# Fitting a nanobody to the charged strands of an anti-sigma factor antagonist

A surface of strands and loops studded with arginines and glutamates poses a chemical problem. Water already satisfies its polar groups, so a binder must compensate for the hydrogen bonds it displaces while finding enough nonpolar surface to pack against. The target here, an anti-sigma factor antagonist from Geodermatophilaceae, presented such a site.

Target sequence: MEETPSPAAPAGAGALDVREQRNGRTCTLTLAGELTEAARRPLVRALTDALLEVPTLRRVELRLGEVTFMNSAGMAVLVQLLRMTAPRGVEIVLVGPRATVTRPLQLAGLWHRFTVAEH

Starting nanobody (VHH): EVQLVESGGGLVQPGRSLTLSCAASGFTISDRNVGWYRQAPGKQRELVAAISSYFTYYADSVKGRFTISRDNAKNSIYLQMNSLRPEDTALYYCAITSYYNGLTTFEEFYKYWGQGTQVTVSS

Folding the sequences together gives this model.
Amino acid sequence: MEETPSPAAPAGAGALDVREQRNGRTCTLTLAGELTEAARRPLVRALTDALLEVPTLRRVELRLGEVTFMNSAGMAVLVQLLRMTAPRGVEIVLVGPRATVTRPLQLAGLWHRFTVAEH
Amino acid sequence: EVQLVESGGGLVQPGRSLTLSCAASGFTISDRNVGWYRQAPGKQRELVAAISSYFTYYADSVKGRFTISRDNAKNSIYLQMNSLRPEDTALYYCAITSYYNGLTTFEEFYKYWGQGTQVTVSS
Repeated sequence: MEETPSPAAPAGAGALDVREQRNGRTCTLTLAGELTEAARRPLVRALTDALLEVPTLRRVELRLGEVTFMNSAGMAVLVQLLRMTAPRGVEIVLVGPRATVTRPLQLAGLWHRFTVAEH
Repeated sequence: EVQLVESGGGLVQPGRSLTLSCAASGFTISDRNVGWYRQAPGKQRELVAAISSYFTYYADSVKGRFTISRDNAKNSIYLQMNSLRPEDTALYYCAITSYYNGLTTFEEFYKYWGQGTQVTVSS
């Protein structure tokens, strides 16, 4: 069987790594790599599980300091997460996004929709 | 040390106006989510108004009467209160977050608080 690279390829080859931590009323998702369509399933699943499993959830922190690339599909994923949390009164906070994330959001006119913390 | 100092409260007759001010030191408020809360005796503290670079929020009970604003050069936040009513009587707090963009209305995310300034509306 010939092994080929894919969107779910080994770390550092364009895949997105998602690490989750929960503390009190906050769920923290630490992302490293690329925000593309491949990010949709793991992020939507992690958020769905947190919303169901933590009835007191108030905040989801997306730690973006290690995101190296984002395309239009990645922006659509972020918007989807925002739409999933709004009816529940849960806030999404983008933490430490760099130009790889902030610039595409600004150009798309979406930057203002996201609450942001520098650290 | 971050300090927030409210001023401008007082006793006024119904229908009159007051302007509350909040001077911040030790923290730059420009582009941050900031707001005014109030607490009447025996009531829960409630968000009255909040502002970010892009959005404003007003409680339904104050829409059309109150206006939040800020002056980044003076590192200060204001609440213009017009057409005051007896139910506006409360201790008014200035509160700020380290967040920018969006606009949070959850009290637990407001990190720094002033001591409050009393507004009393009665004949």

All structures, and all judgments of whether a substitution helped, hurt or made no difference, were computed rather than measured. Residues are numbered sequentially along each chain, without an antibody numbering scheme.

In the starting model, the nanobody's CDR3 loop made most of the contacts, while CDR2 lay against target His112 and CDR1 reached target Glu118. Each variant was made from the best design so far, called the incumbent.

## 1. G102N/F106G

Binder Gly102 shared a backbone hydrogen bond with target His112, and binder Phe106 rested on target Gly89 and Glu91. For binding, G102N/F106G was predicted to be highly beneficial, and the variant became the incumbent.

Asn102 packed along target Arg113, Phe114 and Thr115, bonding through its side chain to the Arg113 backbone and through its main chain to that of Phe114. Binder Leu103 gained a backbone hydrogen bond to target Thr115, Gly106 made only glancing contact, and binder Glu108 lost its salt bridge to target Arg25. The loop probably fitted the target's backbone better, although this comparison could not apportion the credit.

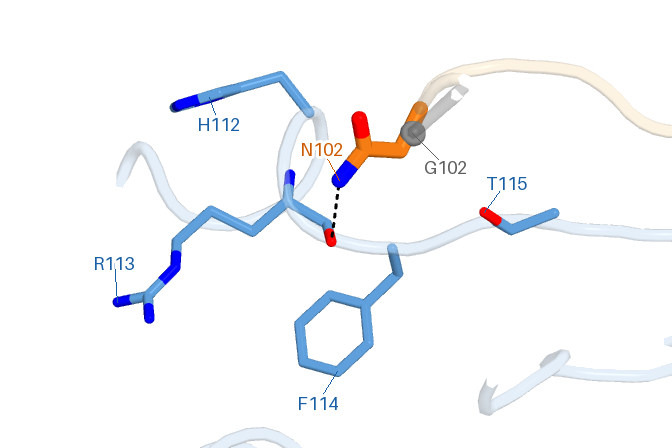
G102N beside target His112, Arg113, Phe114 and Thr115, with the old side chain gray, the new one orange and target residues blue. These views use one predicted model apiece and draw its polar contacts as dashes; the description keeps to bonds found in a majority of the models.

## 2. R32Y/Y99M

Binder Arg32 formed a salt bridge with target Glu118, while binder Tyr99 hydrogen-bonded to target Arg59 and covered Val93, Thr115 and Ala117. Against the incumbent, R32Y/Y99M was predicted to bind far more weakly.

No reliable bound arrangement emerged. The loss of either the charge or the phenolic ring could have been responsible.

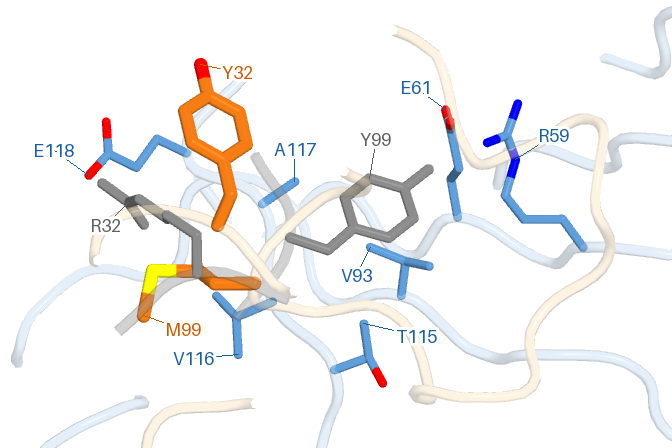
R32Y/Y99M laid onto the earlier design's pose, with target Arg59, Val93, Thr115, Ala117 and Glu118.

## 3. Y54N/Y100L

Binder Tyr54 leaned on target His112. Binder Tyr100 paired its backbone with target Val116 and packed against Val116 and Ala117. The Y54N/Y100L variant was expected to lose much of its affinity.

It could not be placed with confidence. Both replacements were smaller and nonaromatic, which suggested lost packing at one or both positions.

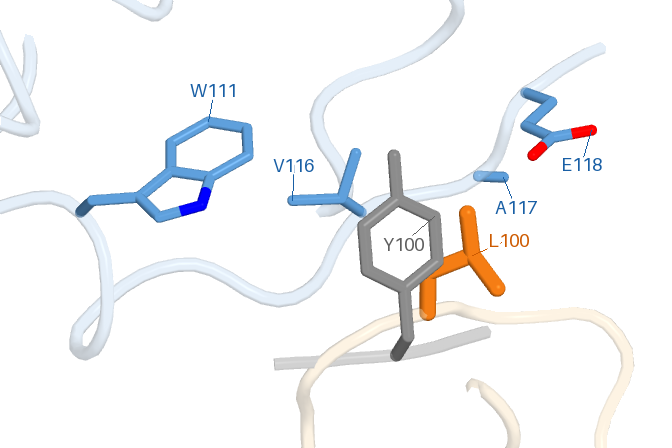
Y100L laid onto the earlier design's pose, with target Trp111, Val116, Ala117 and Glu118.

## 4. E108M

In the incumbent, binder Glu108 formed a salt bridge with target Arg58. As far as modelled binding went, E108M was strongly detrimental.

The complex had no dependable geometry. Methionine offers similar reach without the charge, so the arginine probably needed an acidic partner.

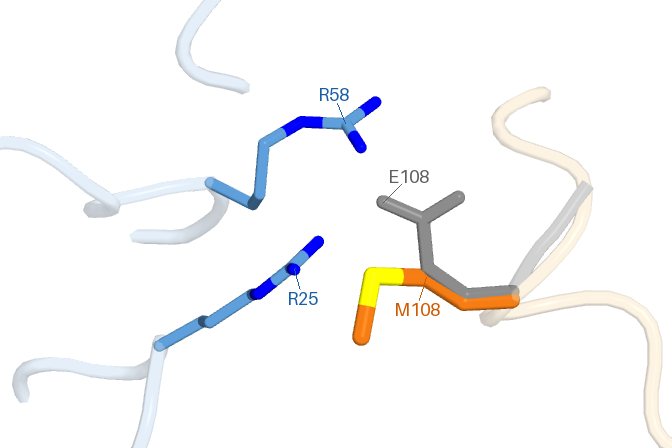
E108M laid onto the earlier design's pose, with target Arg25 and Arg58.

## 5. G106I/F109Y

Binder Gly106 grazed target Arg58 and Glu91, while binder Phe109 packed against both and against target Arg59. Compared with the incumbent, G106I/F109Y bound far more weakly in the calculation.

Its position on the target was uncertain. A branched side chain and an added hydroxyl were aimed at the same patch, and either might have crowded it.

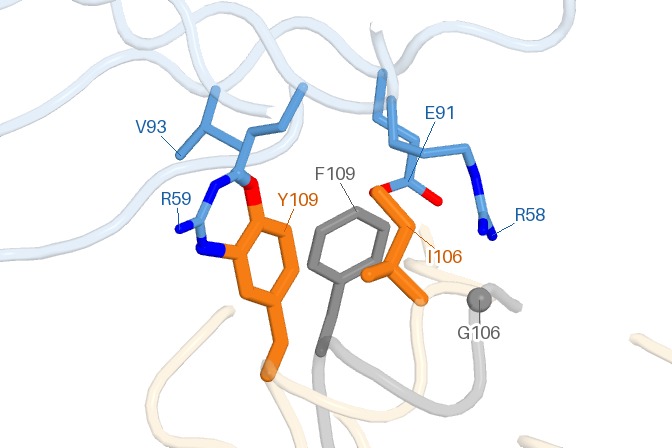
G106I/F109Y beside target Arg58, Arg59, Glu91 and Val93.

## 6. S98M/F109L

Binder Ser98 scarcely reached target Val116, whereas binder Phe109 lay across target Arg58, Arg59 and Glu91. The S98M/F109L variant was predicted to lose affinity.

Met98 only brushed the target, Leu109 retained just the Arg59 contact, and binder Tyr99 lost its hydrogen bond to that arginine. Leucine plausibly covered the patch less well than a flat ring, though its effect was not isolated.

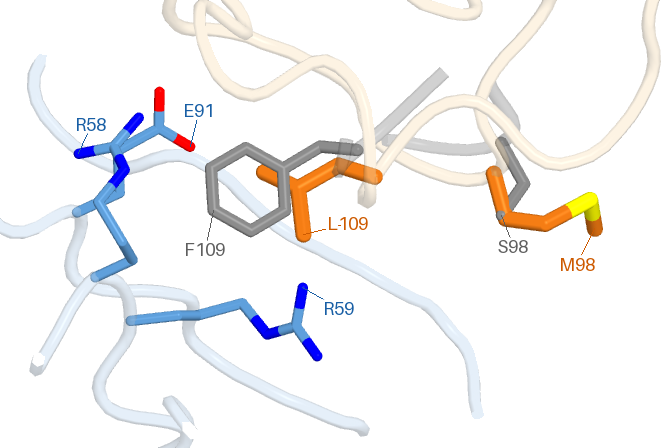
S98M/F109L with target Arg58, Arg59 and Glu91.

## 7. N101G

Binder Asn101 hydrogen-bonded to the backbone of target Trp111 and nestled against Trp111 and Val116. For predicted binding, N101G was very harmful.

No convincing complex was found. Glycine removed the amide and freed the backbone, probably costing the loop both an anchor and some order.

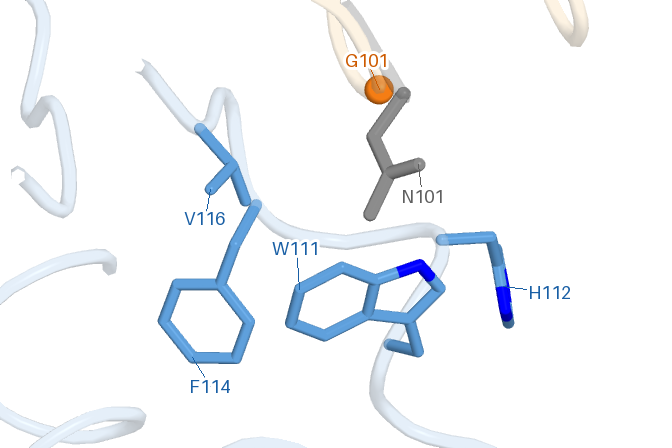
N101G beside target Trp111, His112, Phe114 and Val116.

## 8. F109Y

This substitution added only a hydroxyl to binder Phe109, whose ring contacted target Arg58, Arg59 and Glu91. Relative to the incumbent, F109Y was computed to bind much more weakly.

Tyr109 hydrogen-bonded to Arg59 and packed there, as binder Tyr99 now also did, but it left Arg58 and Glu91. Farther away, binder Asn102 stopped packing on target Phe114, and binder Leu103 lost its bond to target Thr115. Accommodating the hydroxyl apparently shifted the loop, showing how a new hydrogen bond can cost more than it returns.

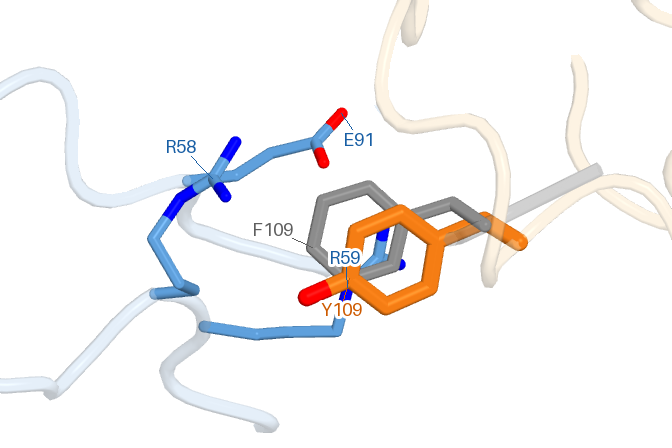
F109Y beside target Arg58, Arg59 and Glu91.

## 9. N102G

Binder Asn102, here returned to glycine, bonded to the backbones of target Arg113 and Phe114 and packed as far as Thr115. The N102G variant was expected to lose affinity.

Gly102 resumed its backbone bond with target His112, while binder Asn101 lost its packing on target Trp111 and binder Leu103 its bond to target Thr115. The reversal isolated a contribution from Asn102, which probably helped position its neighbors.

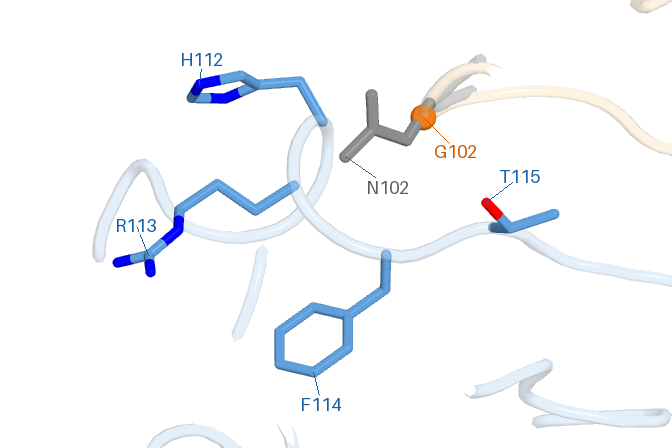
N102G beside target His112, Arg113, Phe114 and Thr115.

## 10. R32K/Y54H

Binder Arg32 paired with target Glu118, and binder Tyr54 touched target His112. In terms of predicted binding, R32K/Y54H was roughly neutral, and the incumbent was retained.

Neither new residue held a steady contact. However, binder Tyr100 gained packing on target Glu118, and binder Asn101 bonded to the backbone of target Phe114. Either the lost contacts were worth little or these CDR3 gains offset them.

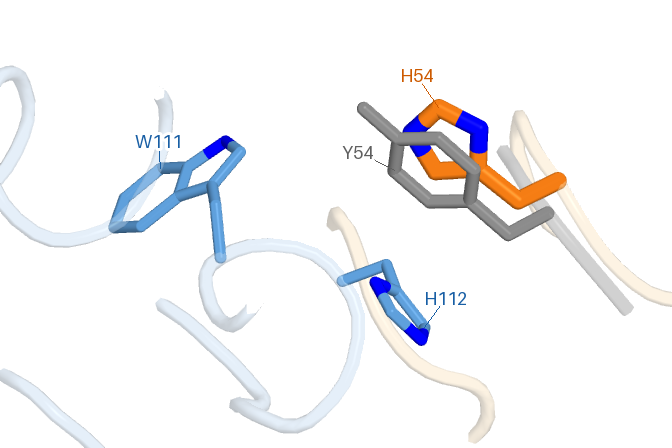
Y54H beside target Trp111 and His112.

## 11. T104L/F109Y

Binder Thr104 lightly touched target Glu91 and Thr115, and binder Phe109 covered target Arg58, Arg59 and Glu91. Set against the incumbent, T104L/F109Y was a far weaker binder by prediction.

No trustworthy pose resulted. F109Y had been damaging alone and could account for this, leaving the effect of Leu104 unknown.

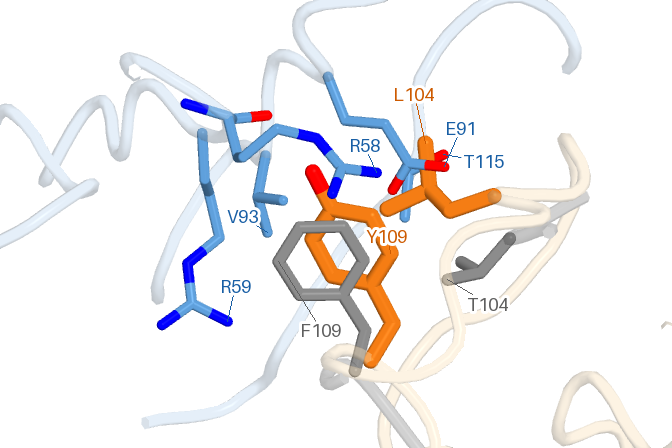
T104L/F109Y laid onto the earlier design's pose, with target Arg58, Arg59, Glu91, Val93 and Thr115.

## 12. Y99N

Binder Tyr99 combined a hydrogen bond to target Arg59 with packing on target Val93, Thr115 and Ala117. The Y99N variant suffered a large loss of computed affinity.

Its binding mode was unresolved. Asparagine can form hydrogen bonds, but was probably too short to reach the arginine and too small and polar to cover the neighboring patch.

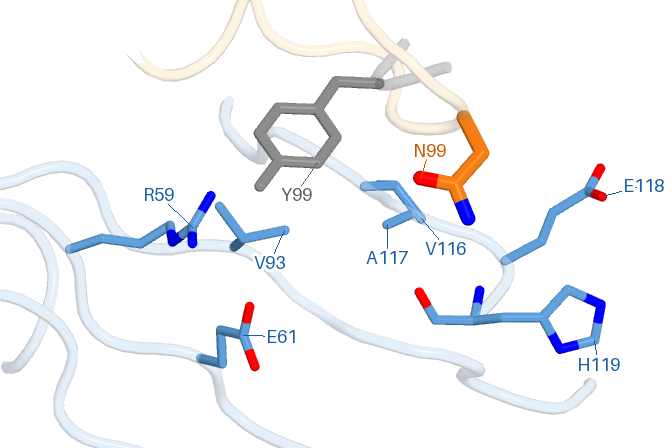
Y99N laid onto the earlier design's pose, with target residues including Arg59, Val93 and Ala117.

## 13. V34M

Binder Val34, in CDR1, had no lasting contact with the target. As far as predicted binding went, V34M was beneficial, and it joined G102N/F106G in the new incumbent.

Met34 made no steady contact either. Yet binder Tyr100 gained packing on target Glu118, and binder Asn101 gained hydrogen bonds to target Trp111 and the Phe114 backbone, while binder Arg32 lost its salt bridge. Methionine may have adjusted CDR3 through the nanobody's internal packing, but the contacts did not establish a mechanism.

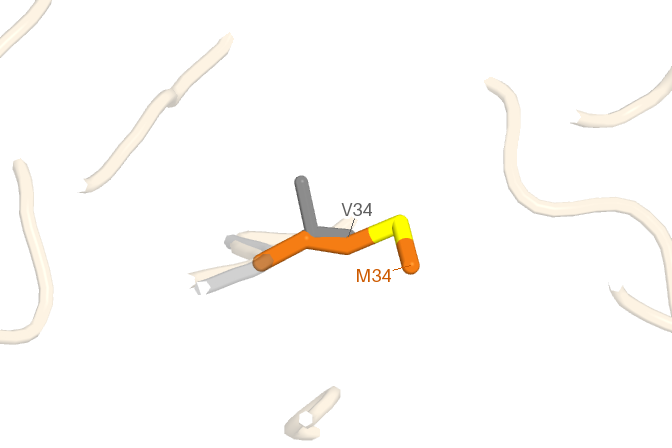
V34M, with no target residue close enough to be drawn.

## 14. N102G/G106N

Binder Asn102 now packed on target Arg113 and Phe114 and bonded to their backbones, while binder Gly106 skimmed target Arg58. Beside the new incumbent, N102G/G106N was predicted to bind much less tightly.

The variant found no well-defined placement. Removing Asn102 had already been unfavorable and probably contributed again.

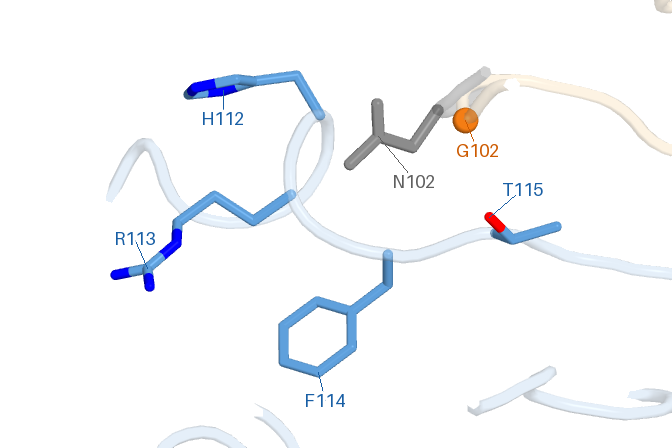
N102G with target His112, Arg113, Phe114 and Thr115.

## 15. G106N

Here only binder Gly106, with its marginal contact to target Arg58, was replaced. The G106N variant was expected to lose a great deal of affinity.

Asn106 merely brushed target Arg58 and Glu91. Binder Thr104 gained a hydrogen bond to Glu91, but binder Asn101 lost its newly acquired bonds and binder Leu103 its bond to target Thr115. Glycine therefore seemed to permit a loop shape that a side chain disfavored.

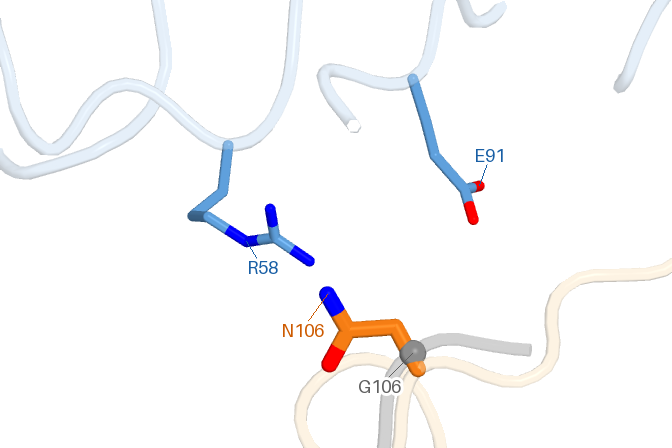
G106N beside target Arg58 and Glu91.

## 16. Y100D/F109M

Binder Tyr100 lay along target Val116, Ala117 and Glu118, hydrogen-bonding to the Val116 backbone and to Glu118. Binder Phe109 still covered target Arg58, Arg59 and Glu91. For modelled binding, Y100D/F109M was severely detrimental.

No pose could be assigned reliably. Aspartate may have been repelled by Glu118, and methionine lacked a flat face, but the effects were not separable.

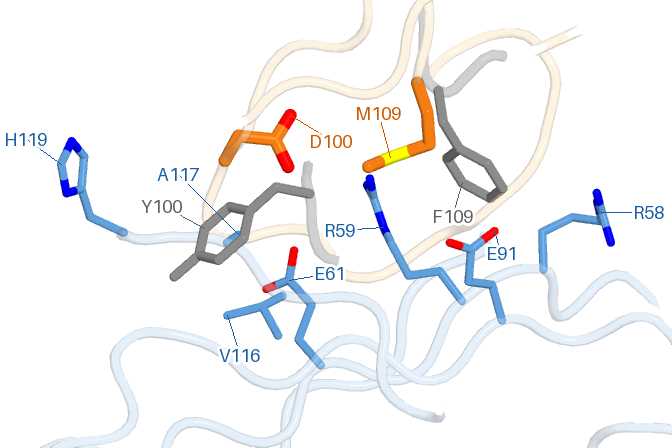
Y100D/F109M laid onto the earlier design's pose, with target Arg58, Arg59, Glu91, Val116 and Ala117.

## 17. N101H

Binder Asn101 bonded to target Trp111 and the backbones of Trp111 and Phe114, and also packed on target Val116. Versus the incumbent, N101H was computed to bind far more weakly.

The bound structure was uncertain. Since both glycine and the larger histidine fared badly, the position appeared to require the size and bonding geometry of asparagine.

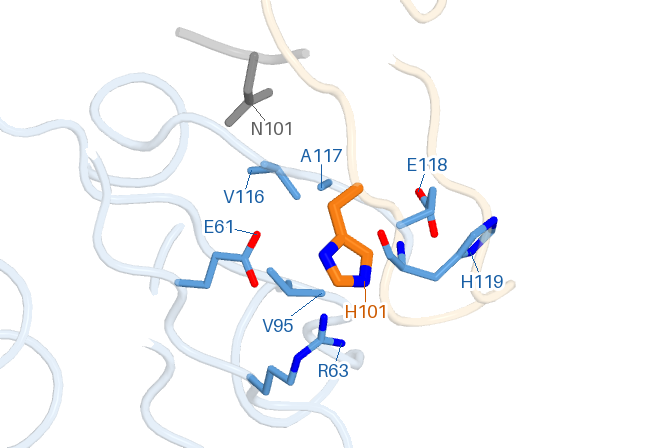
N101H laid onto the earlier design's pose, with target residues including Val116, Ala117 and Glu118.

## 18. N101R/N102Q

Together, binder Asn101 and Asn102 engaged the backbone of target Trp111, Arg113 and Phe114. The N101R/N102Q variant was predicted to lose affinity sharply.

It yielded no credible complex. Longer side chains probably could not reproduce the close approach to the backbone, although glutamine was never tested alone.

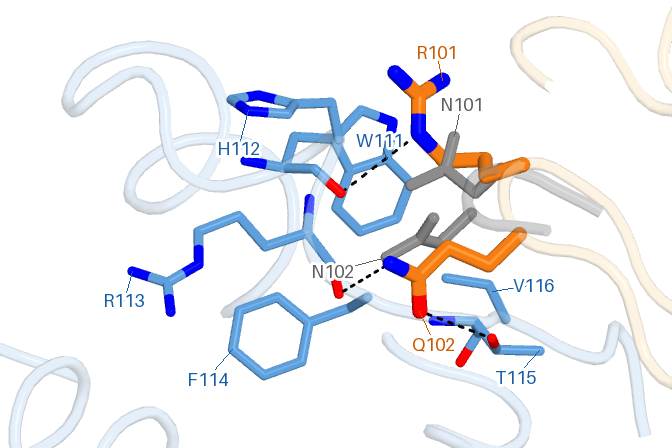
N101R/N102Q beside the target segment from Trp111 to Val116.

## What the target asked of a binder

The best design overall was variant 13, carrying V34M/G102N/F106G. It was predicted to bind far better than the starting nanobody, with moderate confidence in its modelled interface.

Final sequence: EVQLVESGGGLVQPGRSLTLSCAASGFTISDRNMGWYRQAPGKQRELVAAISSYFTYYADSVKGRFTISRDNAKNSIYLQMNSLRPEDTALYYCAITSYYNNLTTGEEFYKYWGQGTQVTVSS

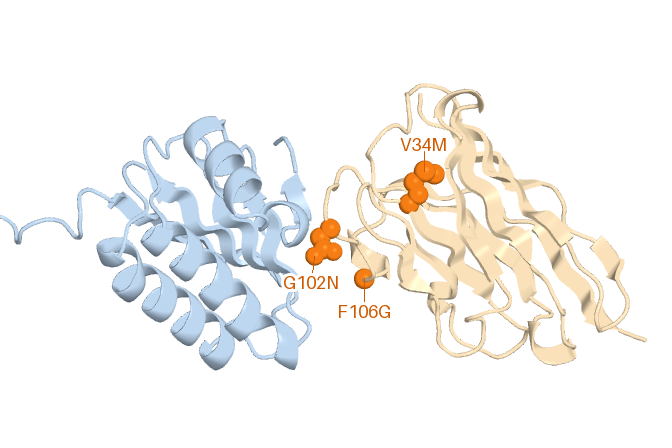
The whole final complex, with the target pale blue, the binder pale orange and the side chains that differ from the start as orange spheres.

The predictions favored a CDR3 that followed the target's backbone from Trp111 to Val116, with short asparagine amides at binder positions 101 and 102 and main-chain bonds from Tyr100 and Leu103. They also favored binder Tyr99 spanning target Arg59 and the patch around Val93, and retained the ring of binder Tyr100 beside target Glu118, though that residue was only changed in pairs. At the charged patch around target Arg58, Arg59 and Glu91, they preferred an acid at binder position 108 and an unsubstituted phenyl ring at 109.

Binder Gly106 and Met34 were favored despite little or no target contact, probably for their influence on loop shape, while binder positions 32 and 54 tolerated conservative changes made together. The changes to avoid, by these predictions, were resizing the asparagines, shrinking the CDR3 aromatics, neutralizing Glu108, placing a side chain at 106 and adding a hydroxyl at 109.